Engineer: This site on signal peptidase I from Herbaspirillum huttiense mixes greasy side chains with charged groups and exposed loop backbone. A binder has to cover the former without leaving the latter short of hydrogen-bond partners. Ours is a nanobody.

The target sequence: MYLVKIDNSFRPQRGEVVAFKAPHGLMLPQFDGKIIAKLVAGVPGDRVLIKNDRAYVNGQFIGELILNGKLGKSPGAFDRDEIVPEGKLFVIGTLPRSYDGRYWGFLNQDVLIGHVTPLL

The starting nanobody: EVQLVESGGGLVQPGGSLRLSCAASGVTSDFNIMGWFRQAPGKGREFVATHLRYYAIERTNYADSVKGRFTISRDNAGNSVYLQMNSLRAEDTAVYYCLFSPRPEFILNPGYSYWGQGTQVTVSS

Co-folded model of the target and the binder:
């Protein structure tokens, strides 16, 4: 695993991969305390729209929601139209079945360990 | 299986330019990271530039040593990546390796990234 530590002046941008330790209660219990990497799809000020189980950032499609049944939720249960607040990020995984911000909302930036770069 | 074919290396004078190309075959998804690393004689492989594409999300990253001089780009189909290298210096002399990772999260896991065989860039008077 190759990480660059986030400094206090770091502002995550769309398209960066960030690492965080899964906060207690945010994800499934088996992930509590584990290092999780996700793609930043939205930053403060971006519009996140979830409608008809499709996710959009600033009007552009970024993937479907396919976990409703597994989570015991009906279609449209995660529908929302929100602006990413200051201090938060909208993060997603690139696997189709990723459990991420599409389902649990925005990630607090102060839980970030760093951003993932190909530092080899 | 993904295969990468690099081209465009060569000998150039300081201040000159070169354009590297890397074509990926065997790719089943447009959603990936492609980019370039380089290795000078006697040194470890170092990051040069990457381009991420996932739906409408696109991002380039550059090593500080090449910012303002190198530009990474992709063709419209997204299976080829290019590195335009301007204002070349002797310290840019290295073997340049193309990188492909099928998903952004996989770039942390060396076993999931694909590498080209490398193309030599030599900057000399």
């Amino acid at each position: 695993m190759y990480l660059v530590k986030i400094d206090n002046s770091f502002r995550p941008q769309r398209g960066e991969v960030v690492a965080f330790k899964a906060p207690h209660g945010l994800m499934l219990p088996q992930f509590d305390g584990k290092i999780i990497a996700k793609l930043v799809a939205g930053v403060p000020g971006d519009r996140v729209l979830i409608k008809n189980d499709r996710a959009y950032v600033n009007g552009q499609f970024i993937g479907e929601l396919i976990l409703n049944g597994k989570l015991g939720k009906s279609p449209g249960a995660f529908d929302r139209d929100e602006i990413v607040p200051e201090g938060k990020l909208f993060v997603i995984g690139t696997l189709p079945r990723s459990y991420d911000g599409r389902y649990w909302g925005f990630l607090n930036q102060d839980v970030l360990i760093g951003h993932v770069t190909p530092l080899l | 299986e993904v295969q990468l074919v690099e081209s465009g290396g060569g000998l150039v004078q300081p201040g000159g330019s070169l354009r590297l190309s890397c074509a990926a075959s065997g790719v089943t998804s447009d959603f990936n990271i492609m980019g370039w690393f380089r290795q000078a004689p006697g040194k470890g492989r170092e990051f040069v530039a990457t381009h991420l594409r996932y739906y409408a999300i696109e991002r380039t990253n550059y090593a500080d040593s090449v910012k303002g001089r190198f530009t990474i780009s992709r063709d419209n189909a997204g299976n080829s990546v290019y590195l335009q290298m301007n204002s070349l210096r002797a310290e840019d002399t290295a073997v340049y390796y193309c990188l492909f990772s099928p998903r952004p999260e996989f770039i942390l896991n060396p076993g999931y990234s694909y590498w080209g065989q490398g193309t030599q860039v030599t900057v000399s008077s």

Analyst: None of these binders has been made or assayed, so structures and binding effects alike are predictions. Numbering runs sequentially along each chain, with no antibody scheme. Initially, CDR2 lies against target Q13, G15, E16, L39 and Q60 to G63. CDR3 meets target T94 and L95, and the framework covers target P118 and L120.

Engineer: Call the best design so far the template. The first round is P102->A, at a CDR3 proline with no stable target contact. Would you keep it or drop it?

Analyst: Keep it; predicted binding improves, and it becomes the template. A102 only grazes target T94, but binder R103 gains a hydrogen bond to that residue's backbone, while framework contacts with target L120 lapse. Removing the rigid proline may let its neighbour settle.

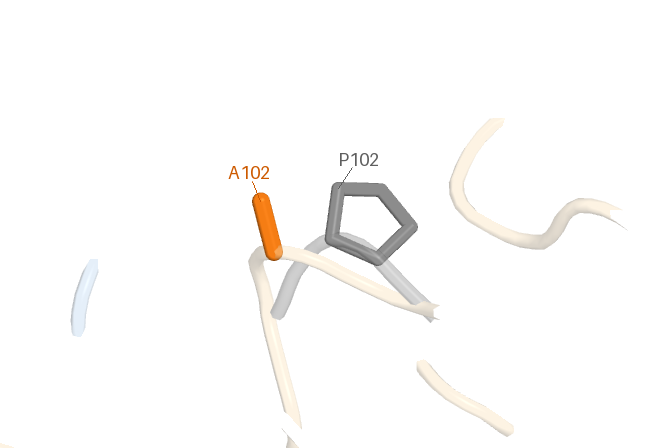
P102->A, with the old side chain gray and the new one orange; target residues, blue elsewhere, are too distant to be drawn. Dashes in these pictures mark polar contacts in a single prediction; only those that persist from model to model count as bonds in the text.

Engineer: R103->H replaces that arginine, which also rests against target T94 and L95. Good idea or bad?

Analyst: Good idea; predicted affinity rises, and the mutation is carried forward. H103 keeps both neighbours and bonds to the side chain of target T94, while binder W115 regains target L120. A compact polar ring may fit this loop better than a long, charged chain.

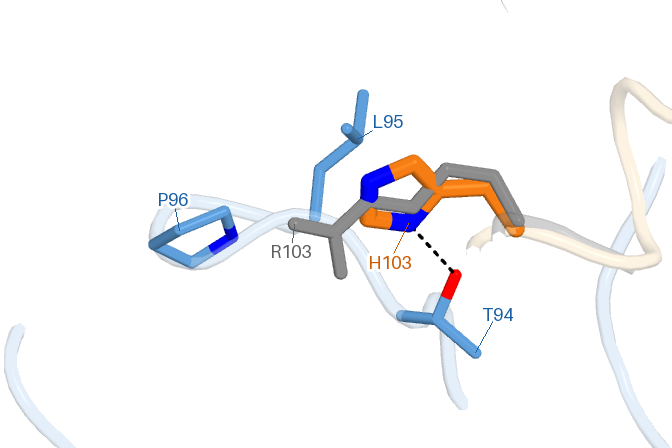
R103->H beside target T94, L95 and P96.

Engineer: F106->Y alters a CDR3 ring lying against target L95. Does it retain less affinity than the template?

Analyst: No, it is predicted to retain about the same, so the template stays. Y106 still meets target L95, and the hydroxyl appears to add nothing.

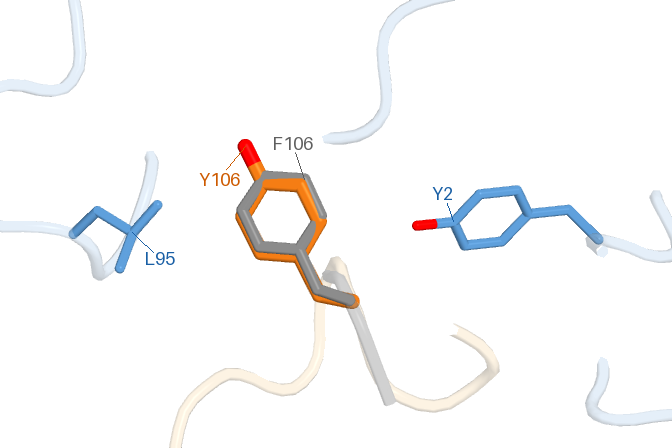
F106->Y with target Y2 and L95.

Engineer: P104->V replaces a CDR3 proline touching target T94. Is it fair to say it outperforms the template?

Analyst: No, it underperforms in the prediction. V104 reaches target V17 and K38 and bonds through its backbone to target T94. But the binder shifts, and its E105, though gaining a salt bridge to target K38, loses packing against target A37 and T94. The rearrangement may cost more than it gains.

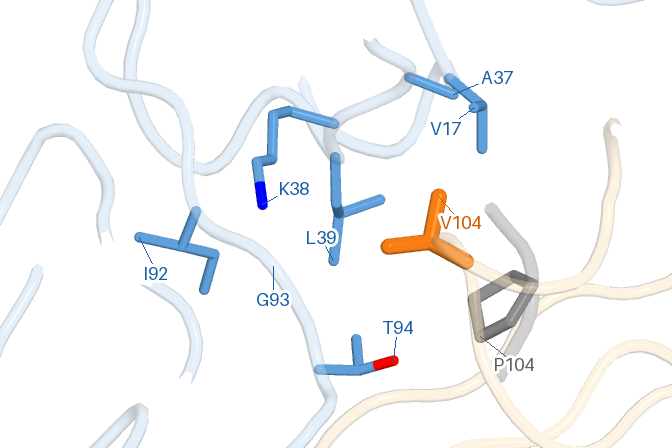
P104->V among target V17, K38, L39 and T94.

Engineer: Take A56->P + P104->V + F106->Y, where the old residues touch target Q60, T94 and L95 respectively. Favourable or unfavourable?

Analyst: Strongly unfavourable, as modelled. Those contacts survive and V104 adds more, but the binder moves, and its Y55 leaves target F61 and I62. Proline may distort CDR2, though this round doesn't isolate it.

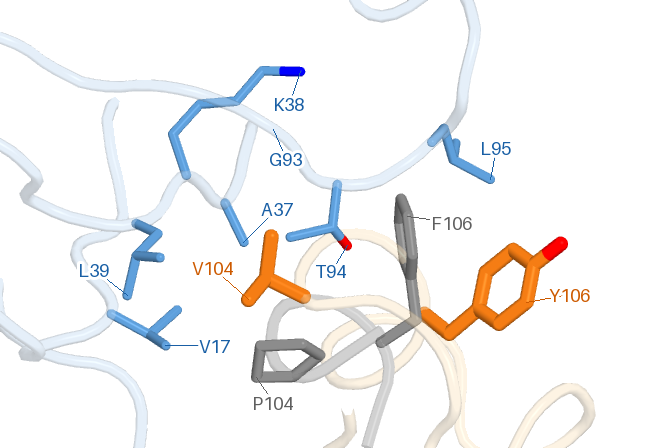
P104->V and F106->Y with target V17, K38, T94 and L95.

Engineer: Is binding impaired by L52->N + R59->S + P104->Y? Binder L52 touches target G15, and binder P104 meets target T94. Binder R59 hydrogen-bonds to target Q13 and forms a salt bridge with target E16.

Analyst: Yes, predicted binding is severely impaired. No reliable bound arrangement emerges, so there are no new contacts to read. Losing a greasy side chain and a charge pair while adding bulk could all contribute.

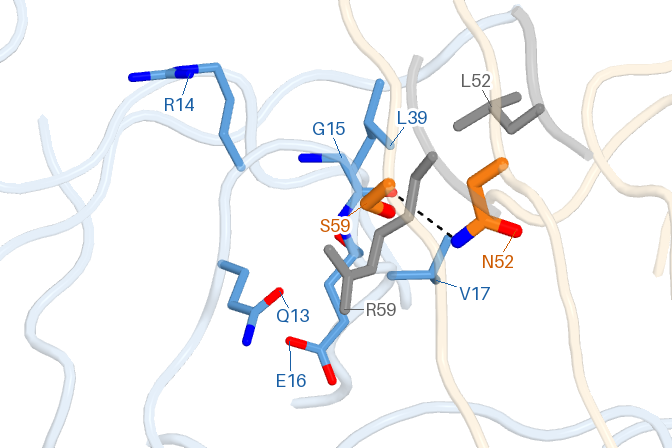
R59->S and L52->N near target Q13, G15 and E16.

Engineer: R59->F + P104->V + L108->I changes that same arginine and proline, plus a CDR3 leucine lying along target P118, L119 and L120. Keep or drop?

Analyst: Drop it; computed binding suffers. F59 stays beside target Q13 and E16 without the hydrogen bond or salt bridge. V104 reaches target V17 and L39, and I108 moves to target Y2 and I35 to A37. The lost polar pairing is one plausible cause.

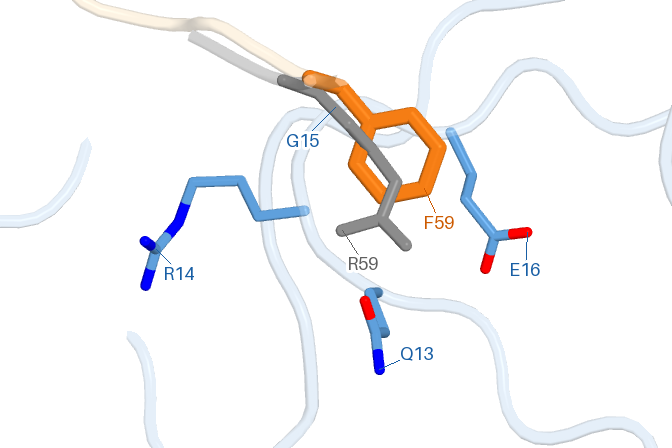
R59->F with target Q13, R14, G15 and E16.

Engineer: Now L52->I + E105->Q + L108->M. The leucines touch target G15 and the target's C-terminal tail, while the CDR3 glutamate hydrogen-bonds to target T94 and Y2. Good idea or bad?

Analyst: Bad idea; predicted binding drops sharply, and the binder has no dependable placement. The swaps look mild, but glutamine removes a charge and turns an acceptor oxygen into a donor group. That may upset the bonds to target T94, although either leucine change could also matter.

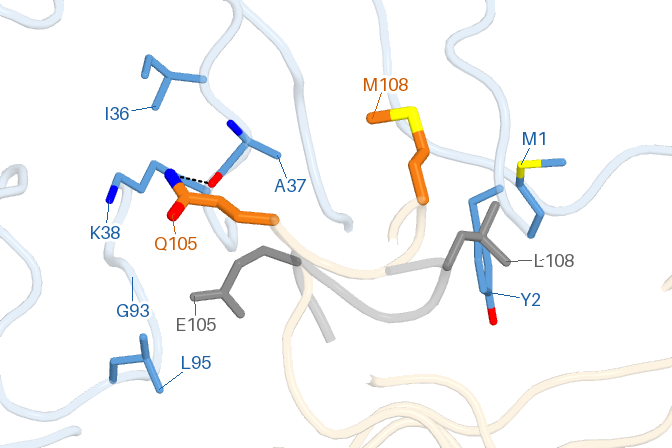
E105->Q and L108->M near target Y2, A37, K38 and G93.

Engineer: I107->L changes a CDR3 residue resting on target P118. Does it retain less affinity?

Analyst: No, expected affinity is about the same, and the template stands. L107 only brushes target P118, while binder E105 picks up target V17. These small changes may cancel.

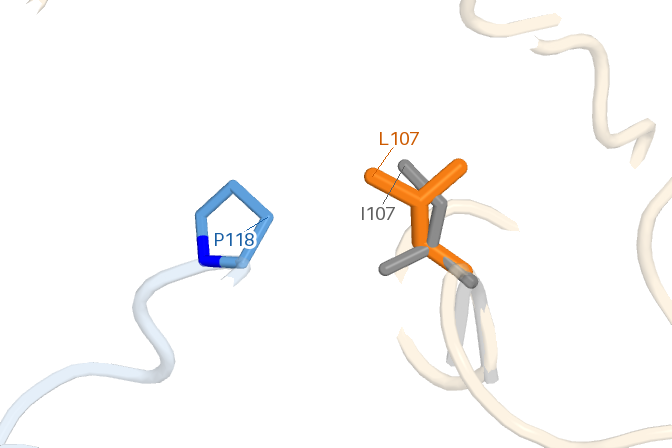
I107->L beside target P118.

Engineer: Consider Y54->L + Y55->N + L108->Y. The first tyrosine covers target L39, I92 and T94, the second target F61 to G63, and the leucine the target's tail. Does this outperform the template?

Analyst: No, it is predicted to fall far short. L54 touches only target I62, N55 bonds to the backbone of target F61, and Y108 keeps only target P118. The smaller CDR2 residues probably cannot replace two broad rings, though the three effects aren't separated.

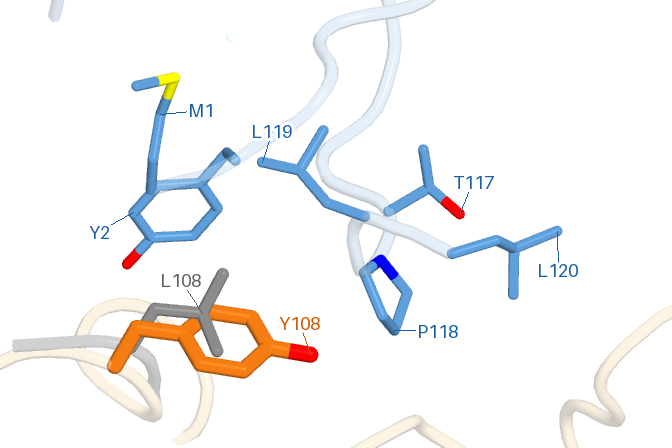
L108->Y with target Y2, P118, L119 and L120.

Engineer: L52->Y + Y54->V + R59->S changes the leucine by target G15, the ring on target L39 and I92, and the arginine paired with target E16. Is that favourable or unfavourable?

Analyst: Very unfavourable in the prediction, with no trustworthy complex to inspect. Crowding at binder position 52, lost ring contact and a lost charge pair are all possible explanations.

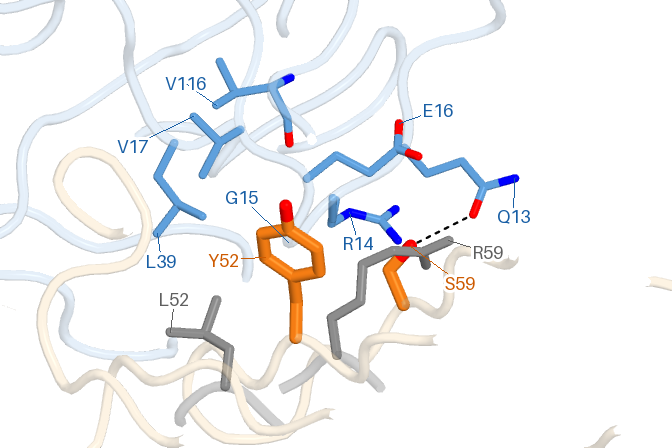
R59->S and L52->Y near target Q13, G15, E16 and L39.

Engineer: In A56->E + L108->I + N109->D, the alanine touches target Q60, the leucine the target's tail, and the asparagine just skims target M1 and Y2. Is binding impaired?

Analyst: Yes, heavily, as computed. E56 stays against target Q60, I108 moves to target M1 and Y2, and D109 makes no lasting contact. Binder R59 also loses its bond to target Q13. Two new acids without positive partners may be costly near the interface.

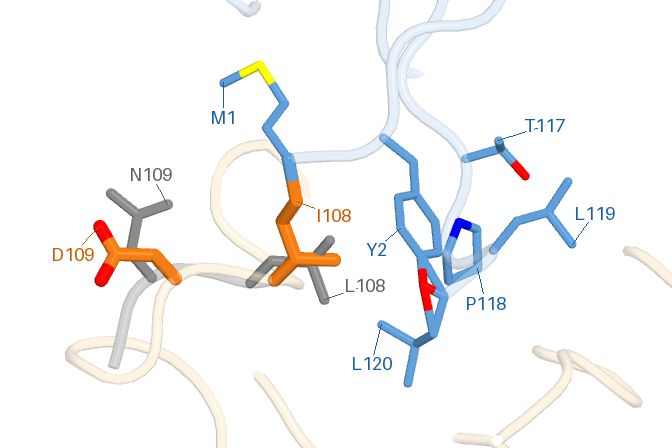
L108->I and N109->D with target M1, Y2 and P118 to L120.

Engineer: Next is E58->D + P104->L + E105->W. Binder E58 has no regular partner, the proline touches target T94, and binder E105 hydrogen-bonds to that threonine. Keep or drop?

Analyst: Drop it; modelled binding suffers. D58 skims target R14 and G15, and L104 reaches target V17 and K38. W105 merely brushes target I35 and A37, without the glutamate's bonds. The binder also shifts, parting its R59 from its salt bridge. The polar losses probably outweigh the added bulk.

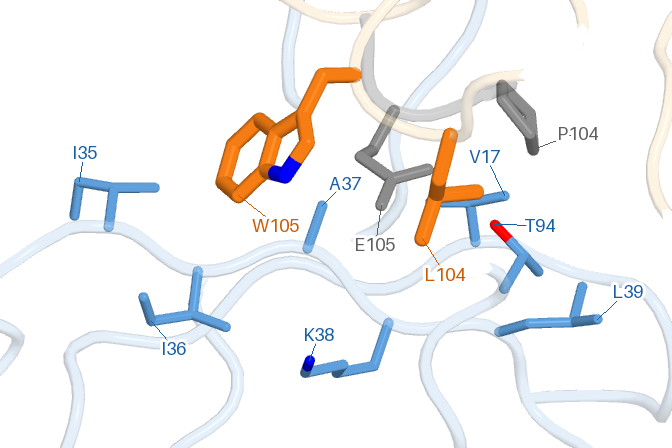
E105->W and P104->L near target V17, A37, K38 and T94, with the old binder laid onto the new pose.

Engineer: What about D30->G + P104->V + I107->L? The CDR1 aspartate has no stable contact, the proline touches target T94, and the isoleucine target P118. Good idea or bad?

Analyst: Good idea; predicted affinity rises, and all three enter the template. V104 nestles against target V17, K38 and L39 and bonds through its backbone to target T94. L107 joins it at target V17. Binder E105 gains a salt bridge to target K38, and binder H103 a bond to the backbone of target T94.

Alone, the valine is predicted to hurt and the leucine to be neutral, so the mutations seem to cooperate, perhaps around target V17. G30 still has no lasting contact, but an indirect contribution can't be excluded.

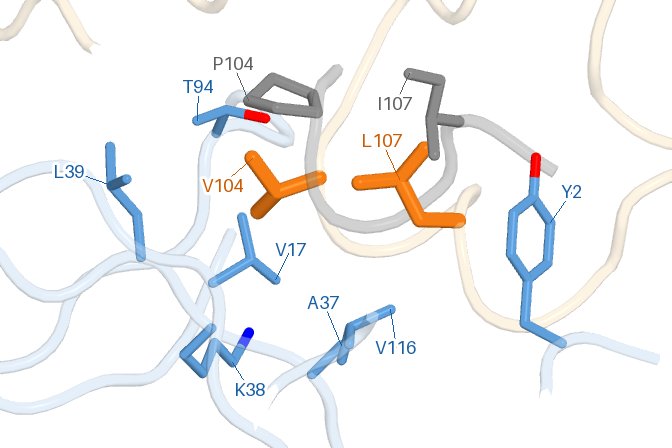
P104->V and I107->L among target V17, K38, L39 and T94.

Engineer: E105->N replaces the glutamate that now pairs with target K38 and hydrogen-bonds to target T94 and L95. Does it retain less affinity?

Analyst: Yes, far less is predicted. N105 just rests against target A37, and binder H103 also loses its bonds to target T94. Shorter and neutral, asparagine apparently lacks the reach and charge to hold this network together.

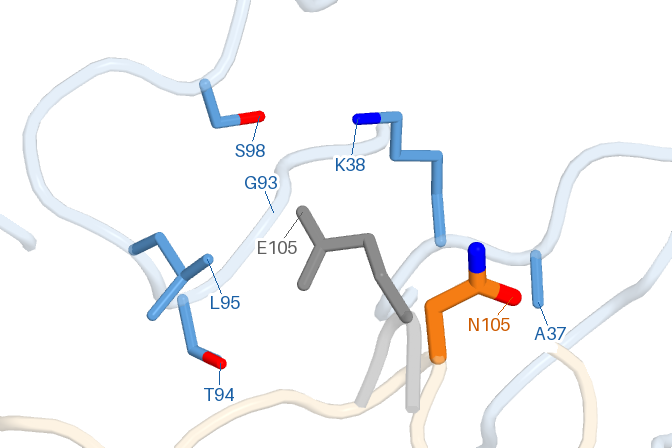
E105->N with target A37, K38, T94 and L95.

Engineer: S113->A removes a hydroxyl from a CDR3 residue that only grazes target Y2. Does it outperform the template?

Analyst: No, it underperforms by a wide predicted margin. A113 has no persistent contact, a change too small to explain that. However, binder H103 loses its packing and bonds with target T94, so the serine may support the shape of CDR3.

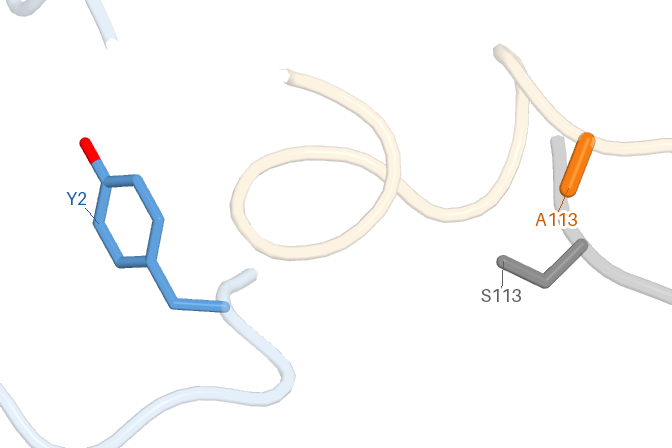
S113->A beside target Y2.

Engineer: R59->T + F106->L + L107->T changes the salt-bridge partner of target E16, the ring on target L95 and the leucine on target V17. Favourable or unfavourable?

Analyst: Unfavourable, by the prediction. T59 bonds to the backbone of target G15 but forms no salt bridge, L106 loses its contact, and T107 moves to target Y2. The new bond seemingly can't repay the combined losses.

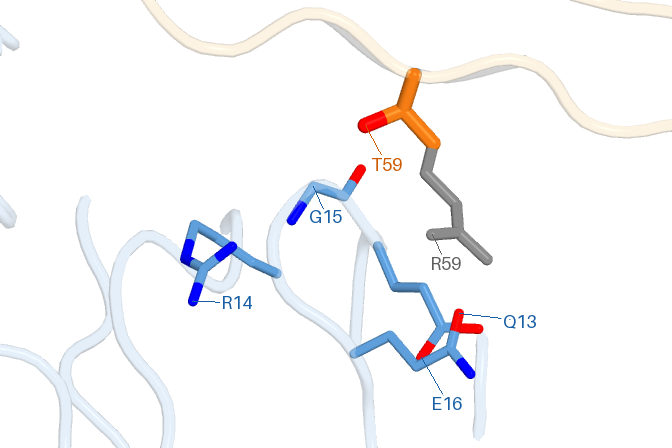
R59->T with target Q13, R14, G15 and E16.

Engineer: I57->L alters a CDR2 residue set against target L39, A41 and I62. Is binding impaired?

Analyst: Yes, predicted binding is impaired. L57 touches the same residues, so the contacts don't explain it. The position of the side-chain branch may affect the fit.

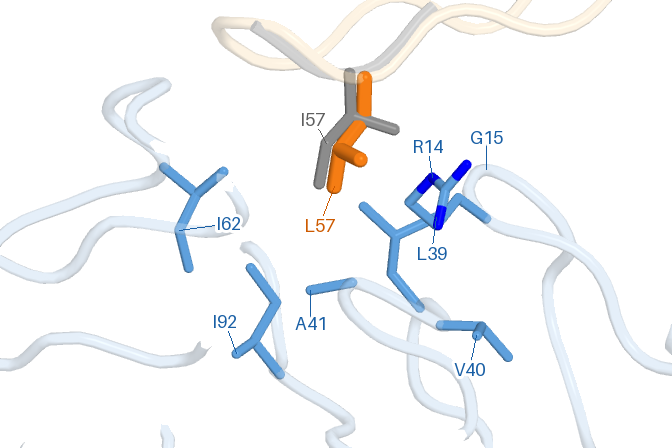
I57->L among target L39, A41, I62 and I92.

Engineer: Which design comes out best overall?

Analyst: The one carrying D30->G + P102->A + R103->H + P104->V + I107->L. It is predicted to bind far better than the start, with a confidently modelled interface.

Its sequence: EVQLVESGGGLVQPGGSLRLSCAASGVTSGFNIMGWFRQAPGKGREFVATHLRYYAIERTNYADSVKGRFTISRDNAGNSVYLQMNSLRAEDTAVYYCLFSAHVEFLLNPGYSYWGQGTQVTVSS

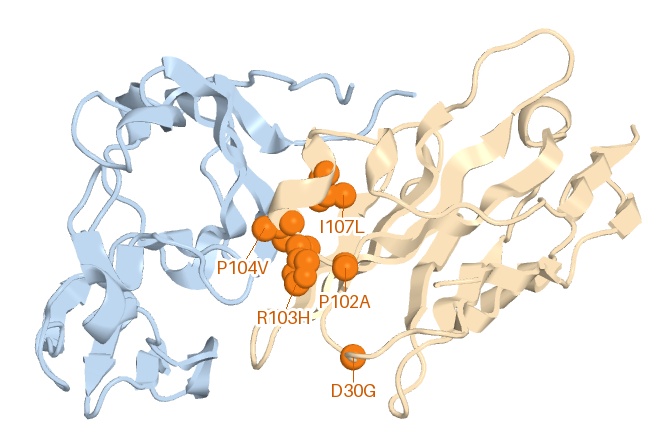
The whole final complex, with the target pale blue, the binder pale orange and side chains that differ from the start as orange spheres.

Engineer: So what does this target want from a binder?

Analyst: The predictions favor a polar CDR3 network around target T94: histidine at binder position 103 and glutamate at 105, which also pairs with target K38. Away from the main contacts, they prefer alanine over proline at 102 and serine over alanine at 113. Valine at 104 covers target V17 and L39, but is favored only alongside binder L107 and G30. Position 106 accepts phenylalanine or tyrosine against target L95.

In CDR2, they favor isoleucine at 57 on the target's hydrophobic strands. They also support keeping tyrosines at 54 and 55, arginine at 59 opposite target E16, and leucines at 52 and, in CDR3, 108, though that evidence comes only from combined mutations. They argue against shortening or neutralizing binder E105, shrinking the CDR2 rings, adding unpaired acids, and assuming that a conservative swap is harmless.